The difficulty with this site is that it offers a binder two different surfaces at once. One is a strand whose backbone is open to hydrogen bonding, flanked by acidic side chains. The other is a helix face where small and greasy residues sit among polar and acidic ones, with a lysine and another acid close by. A binder has to satisfy the strand, cover the greasy patch and place its charges with care. The target is an archaeal HicB-like antitoxin domain, and the binder is a nanobody. Every structure and every binding effect described here is computed; none has been measured.

Target sequence: MELQLTAVLRKEDVGGYSSVCPELEVASQGETVDEAIENLKEATELYLEGAKELGVLNEKLSEAGIEIKEGCVRKSPVLTTPIHAVMPA
Starting nanobody: QVQLVESGGGLVQAGGSLRLSCAASGSSRVQFNMGWYRQAPGKQRDFLAVILIDGSTNYADSVKGRFTISRDNAKNTAYLQMNSLKVEDTAVYYCAASASLNLDVPYWGQGTQVTVSS

Co-folded model of the target and the binder:
Amino acid sequence: MELQLTAVLRKEDVGGYSSVCPELEVASQGETVDEAIENLKEATELYLEGAKELGVLNEKLSEAGIEIKEGCVRKSPVLTTPIHAVMPA
Amino acid sequence: QVQLVESGGGLVQAGGSLRLSCAASGSSRVQFNMGWYRQAPGKQRDFLAVILIDGSTNYADSVKGRFTISRDNAKNTAYLQMNSLKVEDTAVYYCAASASLNLDVPYWGQGTQVTVSS
């Protein structure tokens, strides 16, 4: 079963990218966008594996607002939208 | 699987210093947020310090100013510099590593003993 989660990336001033999965608050990084995404995926899988080994997987998914019913992910609670803000004079 | 190896513990006189190291292995691609905790006999495991993959840090009030956490990203290793040690710092020191920013699902090391004598 696969979870569909969100990756948020930021280009860093010192080079490379940081990446975050906001549903689980997992973070990673990479030199390229693709690397930062792939590293975040691996980091997320390690987090989920660790949570299962500790017996807290369902608790962490519930805290993240992620519901699984009959092997299906119902939805992520994370929504993204642009906003427009006025710069100070 | 993530494995953590602590080192640098031992016996030290009060007022002295020690530097602990914790190396994380099990993935060459993933860097971890890393923290240090300690547990004295019969007591709960206490938070001491954390360093995130971006280098930001946070400390427990009880060690702020005396302990410094740092990291070497290339080695996926965290360090705890402990200065002005007191007898009450005697404990087993544990490293924790997690991909989560709040270390809520940590992998743990086996611990290293620090003993501070008067």

Residues are numbered sequentially along each chain. In the starting model, the binder's CDR3 runs beside the target strand: the backbones of A99 and L101 hydrogen-bond with the backbones of the target's A27 and E25. D104, also in CDR3, forms a salt bridge with the target's K60, though the target's acidic E63 is near. CDR1 residue V30 covers the target's E42, A43 and L46 on the helix, and CDR2 residue I53 rests against the target's A27 and S28. This design is the first baseline.

The first candidate carries I53N/L101G. Its computed binding goes down, and the baseline stays. In the baseline, I53 and L101 both place greasy side chains against the target's A27. The model finds no dependable placement for the candidate, so its new contacts can't be read. A likely reason is the loss of greasy surface, since asparagine is polar and glycine has no side chain.

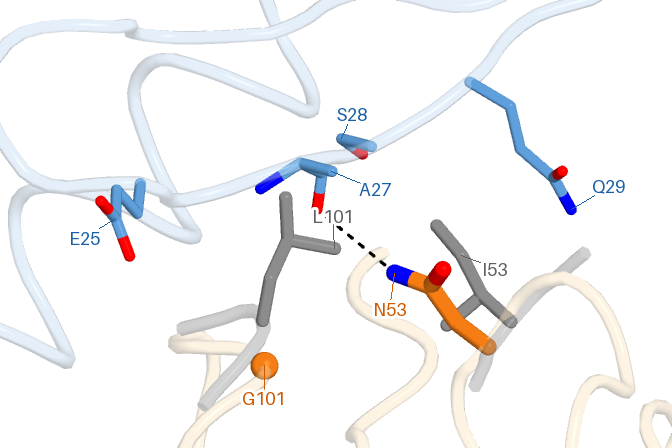
Close-up of I53N/L101G, with the old side chains in gray, the new ones in orange and the target's E25, A27, S28 and Q29 in blue. In every panel, a dashed line is a polar contact in that particular model; only those that persist from model to model count as bonds in the text.

Next comes V30L/S100H, in CDR1 and CDR3. Computed binding goes up, and this candidate becomes the baseline. L30 keeps V30's contacts with the target's E42, A43 and L46 and adds N39. S100 only touches the target's Y47, whereas the H100 side chain hydrogen-bonds to the backbone of L24 and also lies against E25 and Y47. Larger side chains probably help by covering more of the target, but the two mutations are not separated.

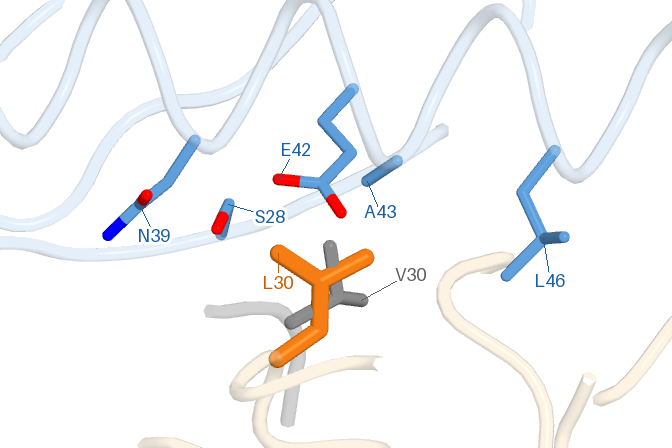
Close-up of V30L beside the target's S28, N39, E42, A43 and L46.

On the new baseline, I53V/D104I sends computed binding down sharply, and the baseline holds. I53 sits against the target's A27 and Q29, while D104 hydrogen-bonds to Y47 and pairs with K60. The candidate has no trustworthy pose. Isoleucine carries no charge, so losing the partner for K60 is a plausible cause, with the share due to I53V unknown.

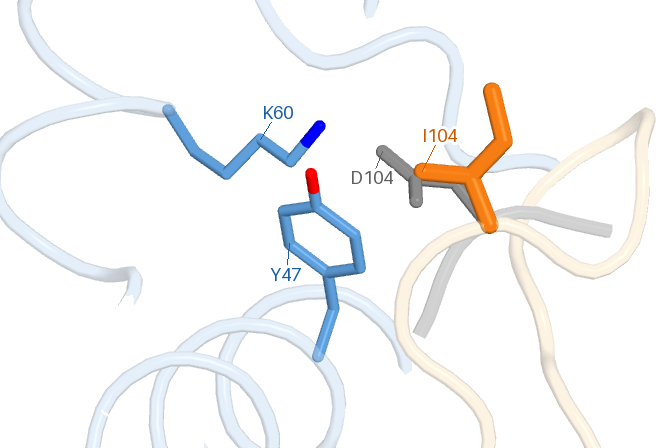
Close-up of D104I beside the target's Y47 and K60.

H100V/L101Y changes two neighbors in CDR3. Computed binding goes down sharply, so the baseline is unchanged. H100 holds the target's L24 backbone through its side chain, and L101 lies against E25 and A27 while its backbone bonds with E25. No reliable interface is predicted for the candidate. Valine's side chain cannot hydrogen-bond, which may explain part of the drop.

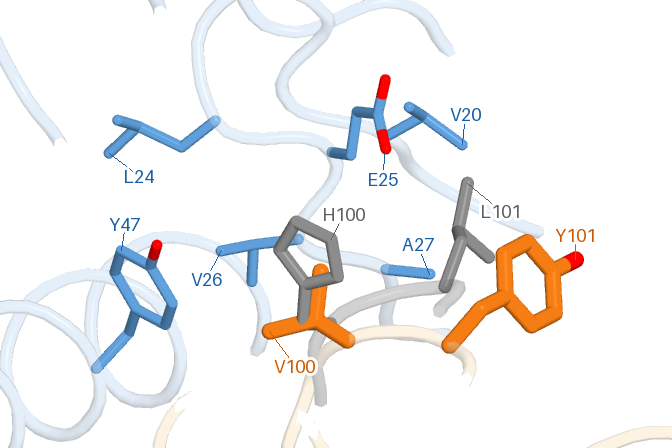
Close-up of H100V/L101Y beside the target's V20, L24, E25, V26, A27 and Y47.

H100S/N102G follows. Again computed binding goes down by a wide margin, and the baseline is kept. Besides the H100 contacts, this candidate puts at risk the hydrogen bond from N102 to the target's E25. Its own pose is too uncertain to read. Both replacements are smaller, and glycine has no side chain at all, so lost contact is the likely problem.

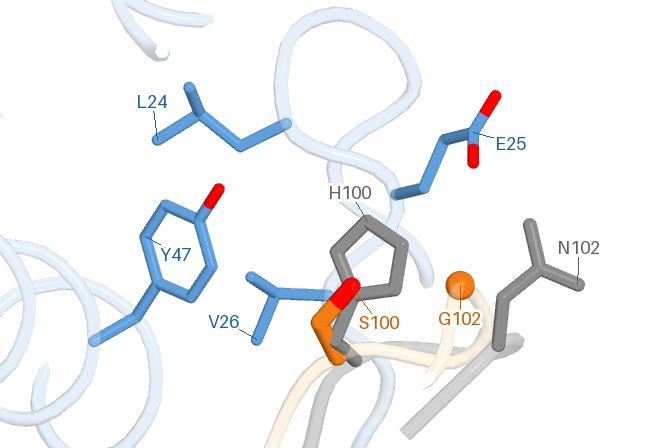
Close-up of H100S/N102G beside the target's L24, E25, V26 and Y47.

L30F/I53N pairs a CDR1 mutation with one in CDR2. Computed binding goes down heavily; the baseline remains. L30 covers the target's N39, E42, A43 and L46, and I53 meets A27 and Q29. With no settled pose, neither replacement can be placed. Polar asparagine probably suits the contact with A27 poorly, but the effect of phenylalanine can't be told apart from it.

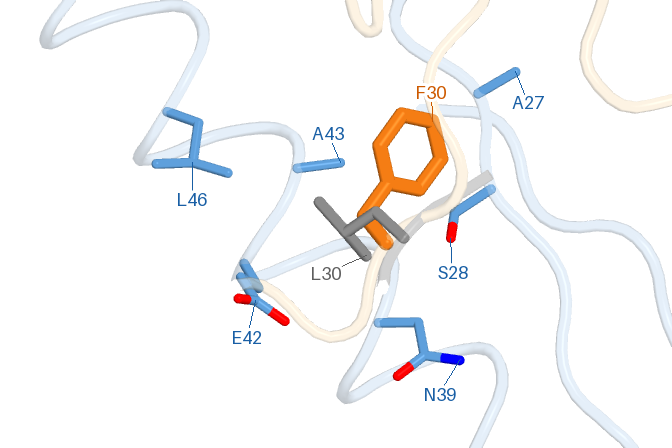
Close-up of L30F beside the target's A27, S28, N39, E42, A43 and L46.

The triple mutation L30K/I53A/N102K touches all three CDRs. Computed binding goes down sharply, leaving the baseline in place. On paper, lysines near the target's acidic E42 and E25 look attractive, yet the model cannot dock this candidate dependably. One possible reason is that lysine and alanine give up the greasy cover that L30 and I53 supply.

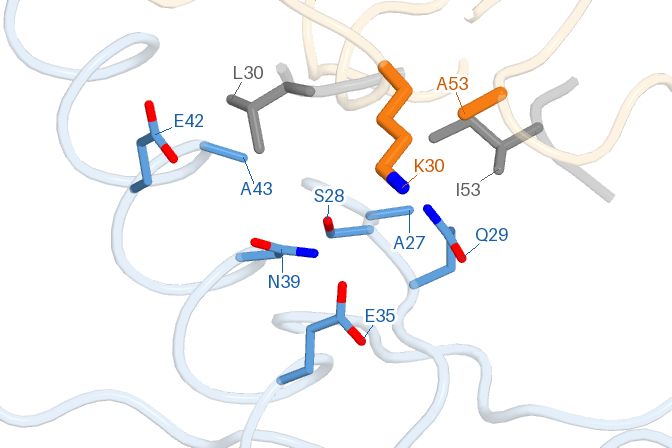
Close-up of L30K/I53A beside the target's A27, S28, Q29, E35, N39, E42 and A43.

A99R/N102L/Y107F lies entirely in CDR3. Computed binding goes down far, and the baseline is retained. A99 bonds backbone to backbone with the target's A27, N102 hydrogen-bonds to E25, and Y107 only grazes L46. None of the new residues has a readable contact. Leucine's side chain cannot replace the hydrogen bond of N102, which may matter here.

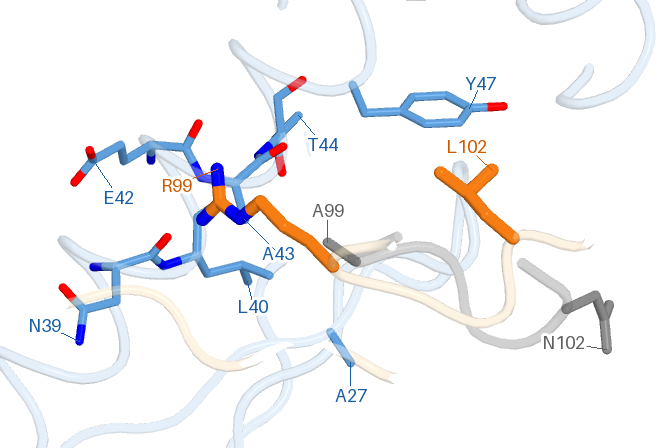
Close-up of A99R/N102L, laid onto the earlier design's pose, beside the target's A27, N39, L40, E42, A43, T44 and Y47.

With S28N/F32I/D104P, computed binding goes down sharply, and the baseline stands. S28 has no steady contact with the target and F32 brushes L46 at most, so D104, with its links to the target's Y47 and K60, has the most to lose. Proline is uncharged and cannot pair with K60, a probable cause of the drop, though the candidate's pose is unresolved.

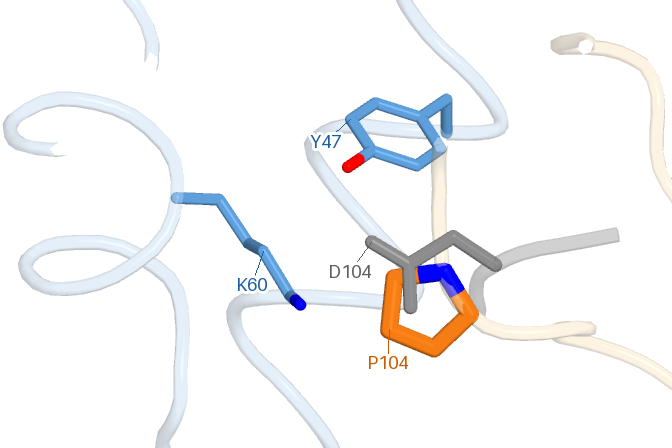
Close-up of D104P, laid onto the earlier design's pose, beside the target's Y47 and K60.

S28P/L101I brings a subtler change of shape at 101. Computed binding goes down, less severely than for its recent predecessors, and the baseline doesn't change. Here the pose can be read. I101 keeps the backbone bond with the target's E25 but no longer reaches A27; I53 also loses A27, and N102 loses its hydrogen bond to E25. Position 28 makes no steady contact before or after, so the different shape of isoleucine is the likelier culprit.

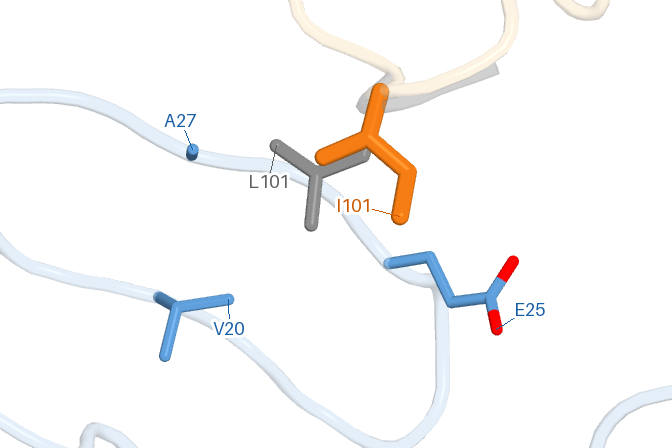
Close-up of L101I beside the target's V20, E25 and A27.

H100S/L101S places two serines side by side. Computed binding goes down sharply, and the baseline survives. H100 and L101 together engage the target's L24, E25, A27 and Y47, and no convincing pose emerges without them. Serine is small and polar, so it probably covers too little of this surface.

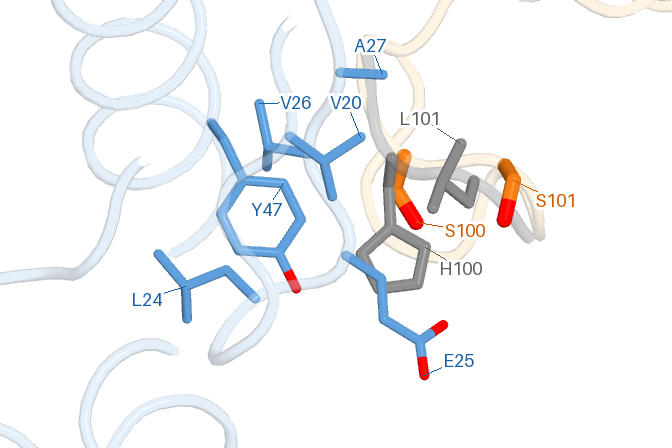
Close-up of H100S/L101S beside the target's V20, L24, E25, V26, A27 and Y47.

L30G/D104G removes a side chain from CDR1 and another from CDR3. Computed binding goes down sharply, and the baseline is untouched. The first change strips the cover from the target's N39, E42, A43 and L46; the second takes away the charge facing K60. Either loss could account for the missing pose, and this candidate can't say which does.

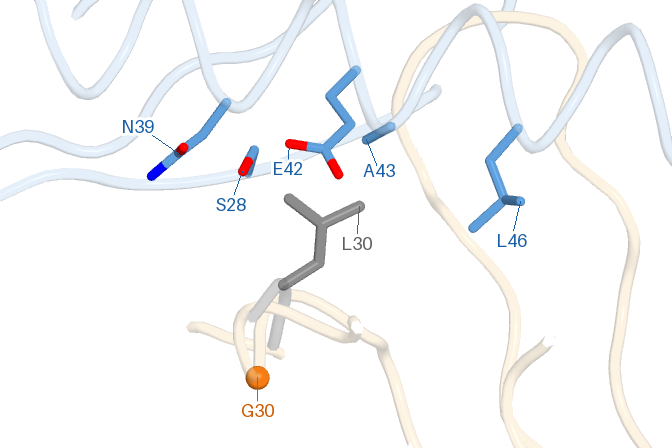
Close-up of L30G, laid onto the earlier design's pose, beside the target's S28, N39, E42, A43 and L46.

L30F/I53T/N102D again has one mutation in each CDR. Computed binding goes down sharply, so the baseline carries on. The affected contacts are those of L30 with the helix, I53 with the target's A27 and Q29, and N102 with E25. The candidate's placement is unreliable. Aspartate would set a negative charge near the acidic E25, a plausible source of repulsion.

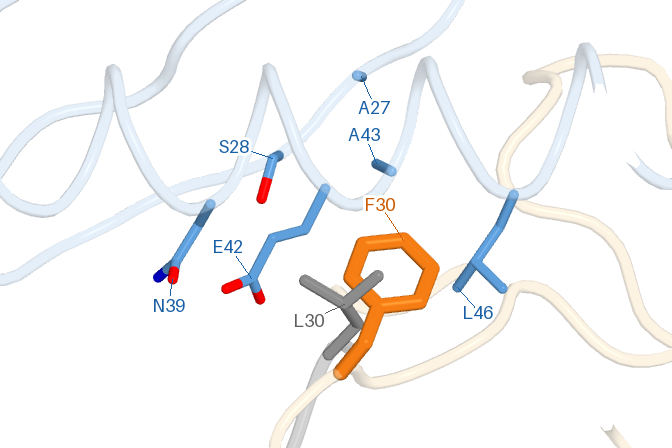
Close-up of L30F beside the target's A27, S28, N39, E42, A43 and L46.

D54G/A99Y/Y107I comes next. Computed binding goes up, and this candidate becomes the baseline. Y99 keeps the backbone bond with the target's A27 and adds contact with A43 and L46, where its large aromatic side chain probably covers greasy surface that alanine leaves open. Position 54 has no steady contact before or after, I107 gives up a marginal touch on L46, and D104 loses its hydrogen bond to Y47. The gain belongs to the set, although only Y99 adds contacts.

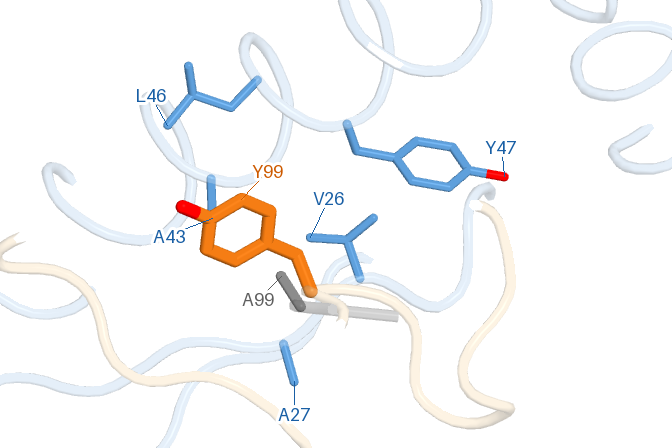
Close-up of A99Y beside the target's V26, A27, A43, L46 and Y47.

M34Y/G54V builds on that design. Computed binding goes up, and the baseline moves to this candidate. V54 lightly touches the target's E12 and S18, where G54 reaches nothing, and position 34 has no steady contact in either form. Contacts this thin don't really explain the gain.

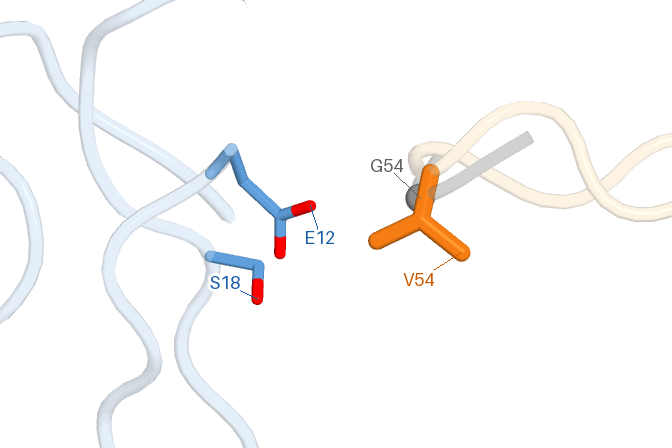
Close-up of G54V beside the target's E12 and S18.

R29Y/Y99I is tried on the updated baseline. Computed binding goes down sharply, and the baseline is kept. R29 hydrogen-bonds to the target's N39 and forms a salt bridge with E42, while Y99 covers A43 and L46. No dependable pose replaces these. Tyrosine lacks arginine's positive charge, so losing the pairing with E42 is one likely reason.

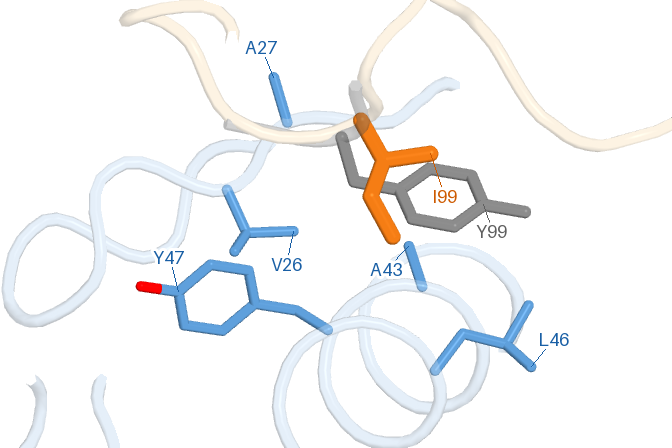
Close-up of Y99I beside the target's V26, A27, A43, L46 and Y47.

L30H/N33V/L101A changes two CDR1 positions and one in CDR3. Computed binding goes down sharply; the baseline is not replaced. L30 rests on the target's N39, E42 and A43, N33 skims A27, and L101 covers E25 and A27. The candidate yields no usable pose. Alanine is much smaller than leucine, and lost cover at 101 may contribute.

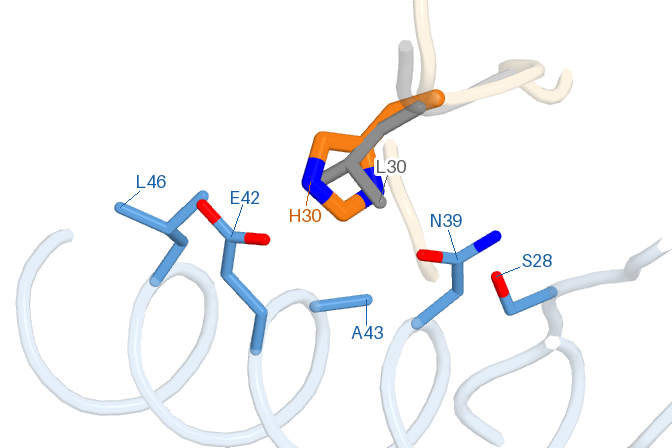
Close-up of L30H beside the target's S28, N39, E42, A43 and L46.

The best design overall is therefore the one that gained M34Y/G54V, and its computed binding is far above that of the starting nanobody.

Final nanobody: QVQLVESGGGLVQAGGSLRLSCAASGSSRLQFNYGWYRQAPGKQRDFLAVILIVGSTNYADSVKGRFTISRDNAKNTAYLQMNSLKVEDTAVYYCAASYHLNLDVPIWGQGTQVTVSS

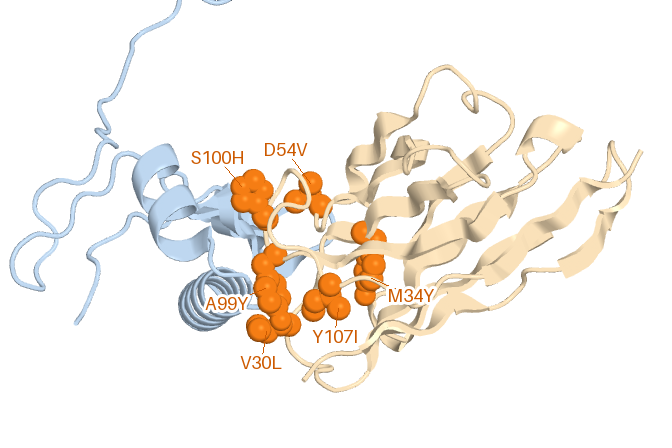
The whole final complex, with the target in pale blue, the binder in pale orange and the side chains that differ from the start shown as orange spheres.

What does this target want from a binder? The predictions favor a CDR3 that follows the strand, with backbone bonds from 99 and 101 to the target's A27 and E25. At 101 they favor leucine: glycine, tyrosine, isoleucine, serine and alanine all come with lower computed binding. At 100, histidine does best, and valine and serine fare worse. At 99, tyrosine appears in a gain, arginine and isoleucine in losses. Asparagine at 102 and aspartate at 104 also look worth keeping, the first for the target's E25 and the second for K60, despite E63 nearby.

Against the helix, the predictions favor leucine at 30, where phenylalanine, lysine, glycine and histidine all accompany losses, and arginine at 29, facing the acidic E42. In CDR2, isoleucine at 53 outlasts asparagine, valine, alanine and threonine. The pattern to avoid is trading greasy cover for small or polar side chains, or dropping the charges that face K60 and E42. Every candidate combines mutations, however, so these preferences are inferences about positions, not isolated effects.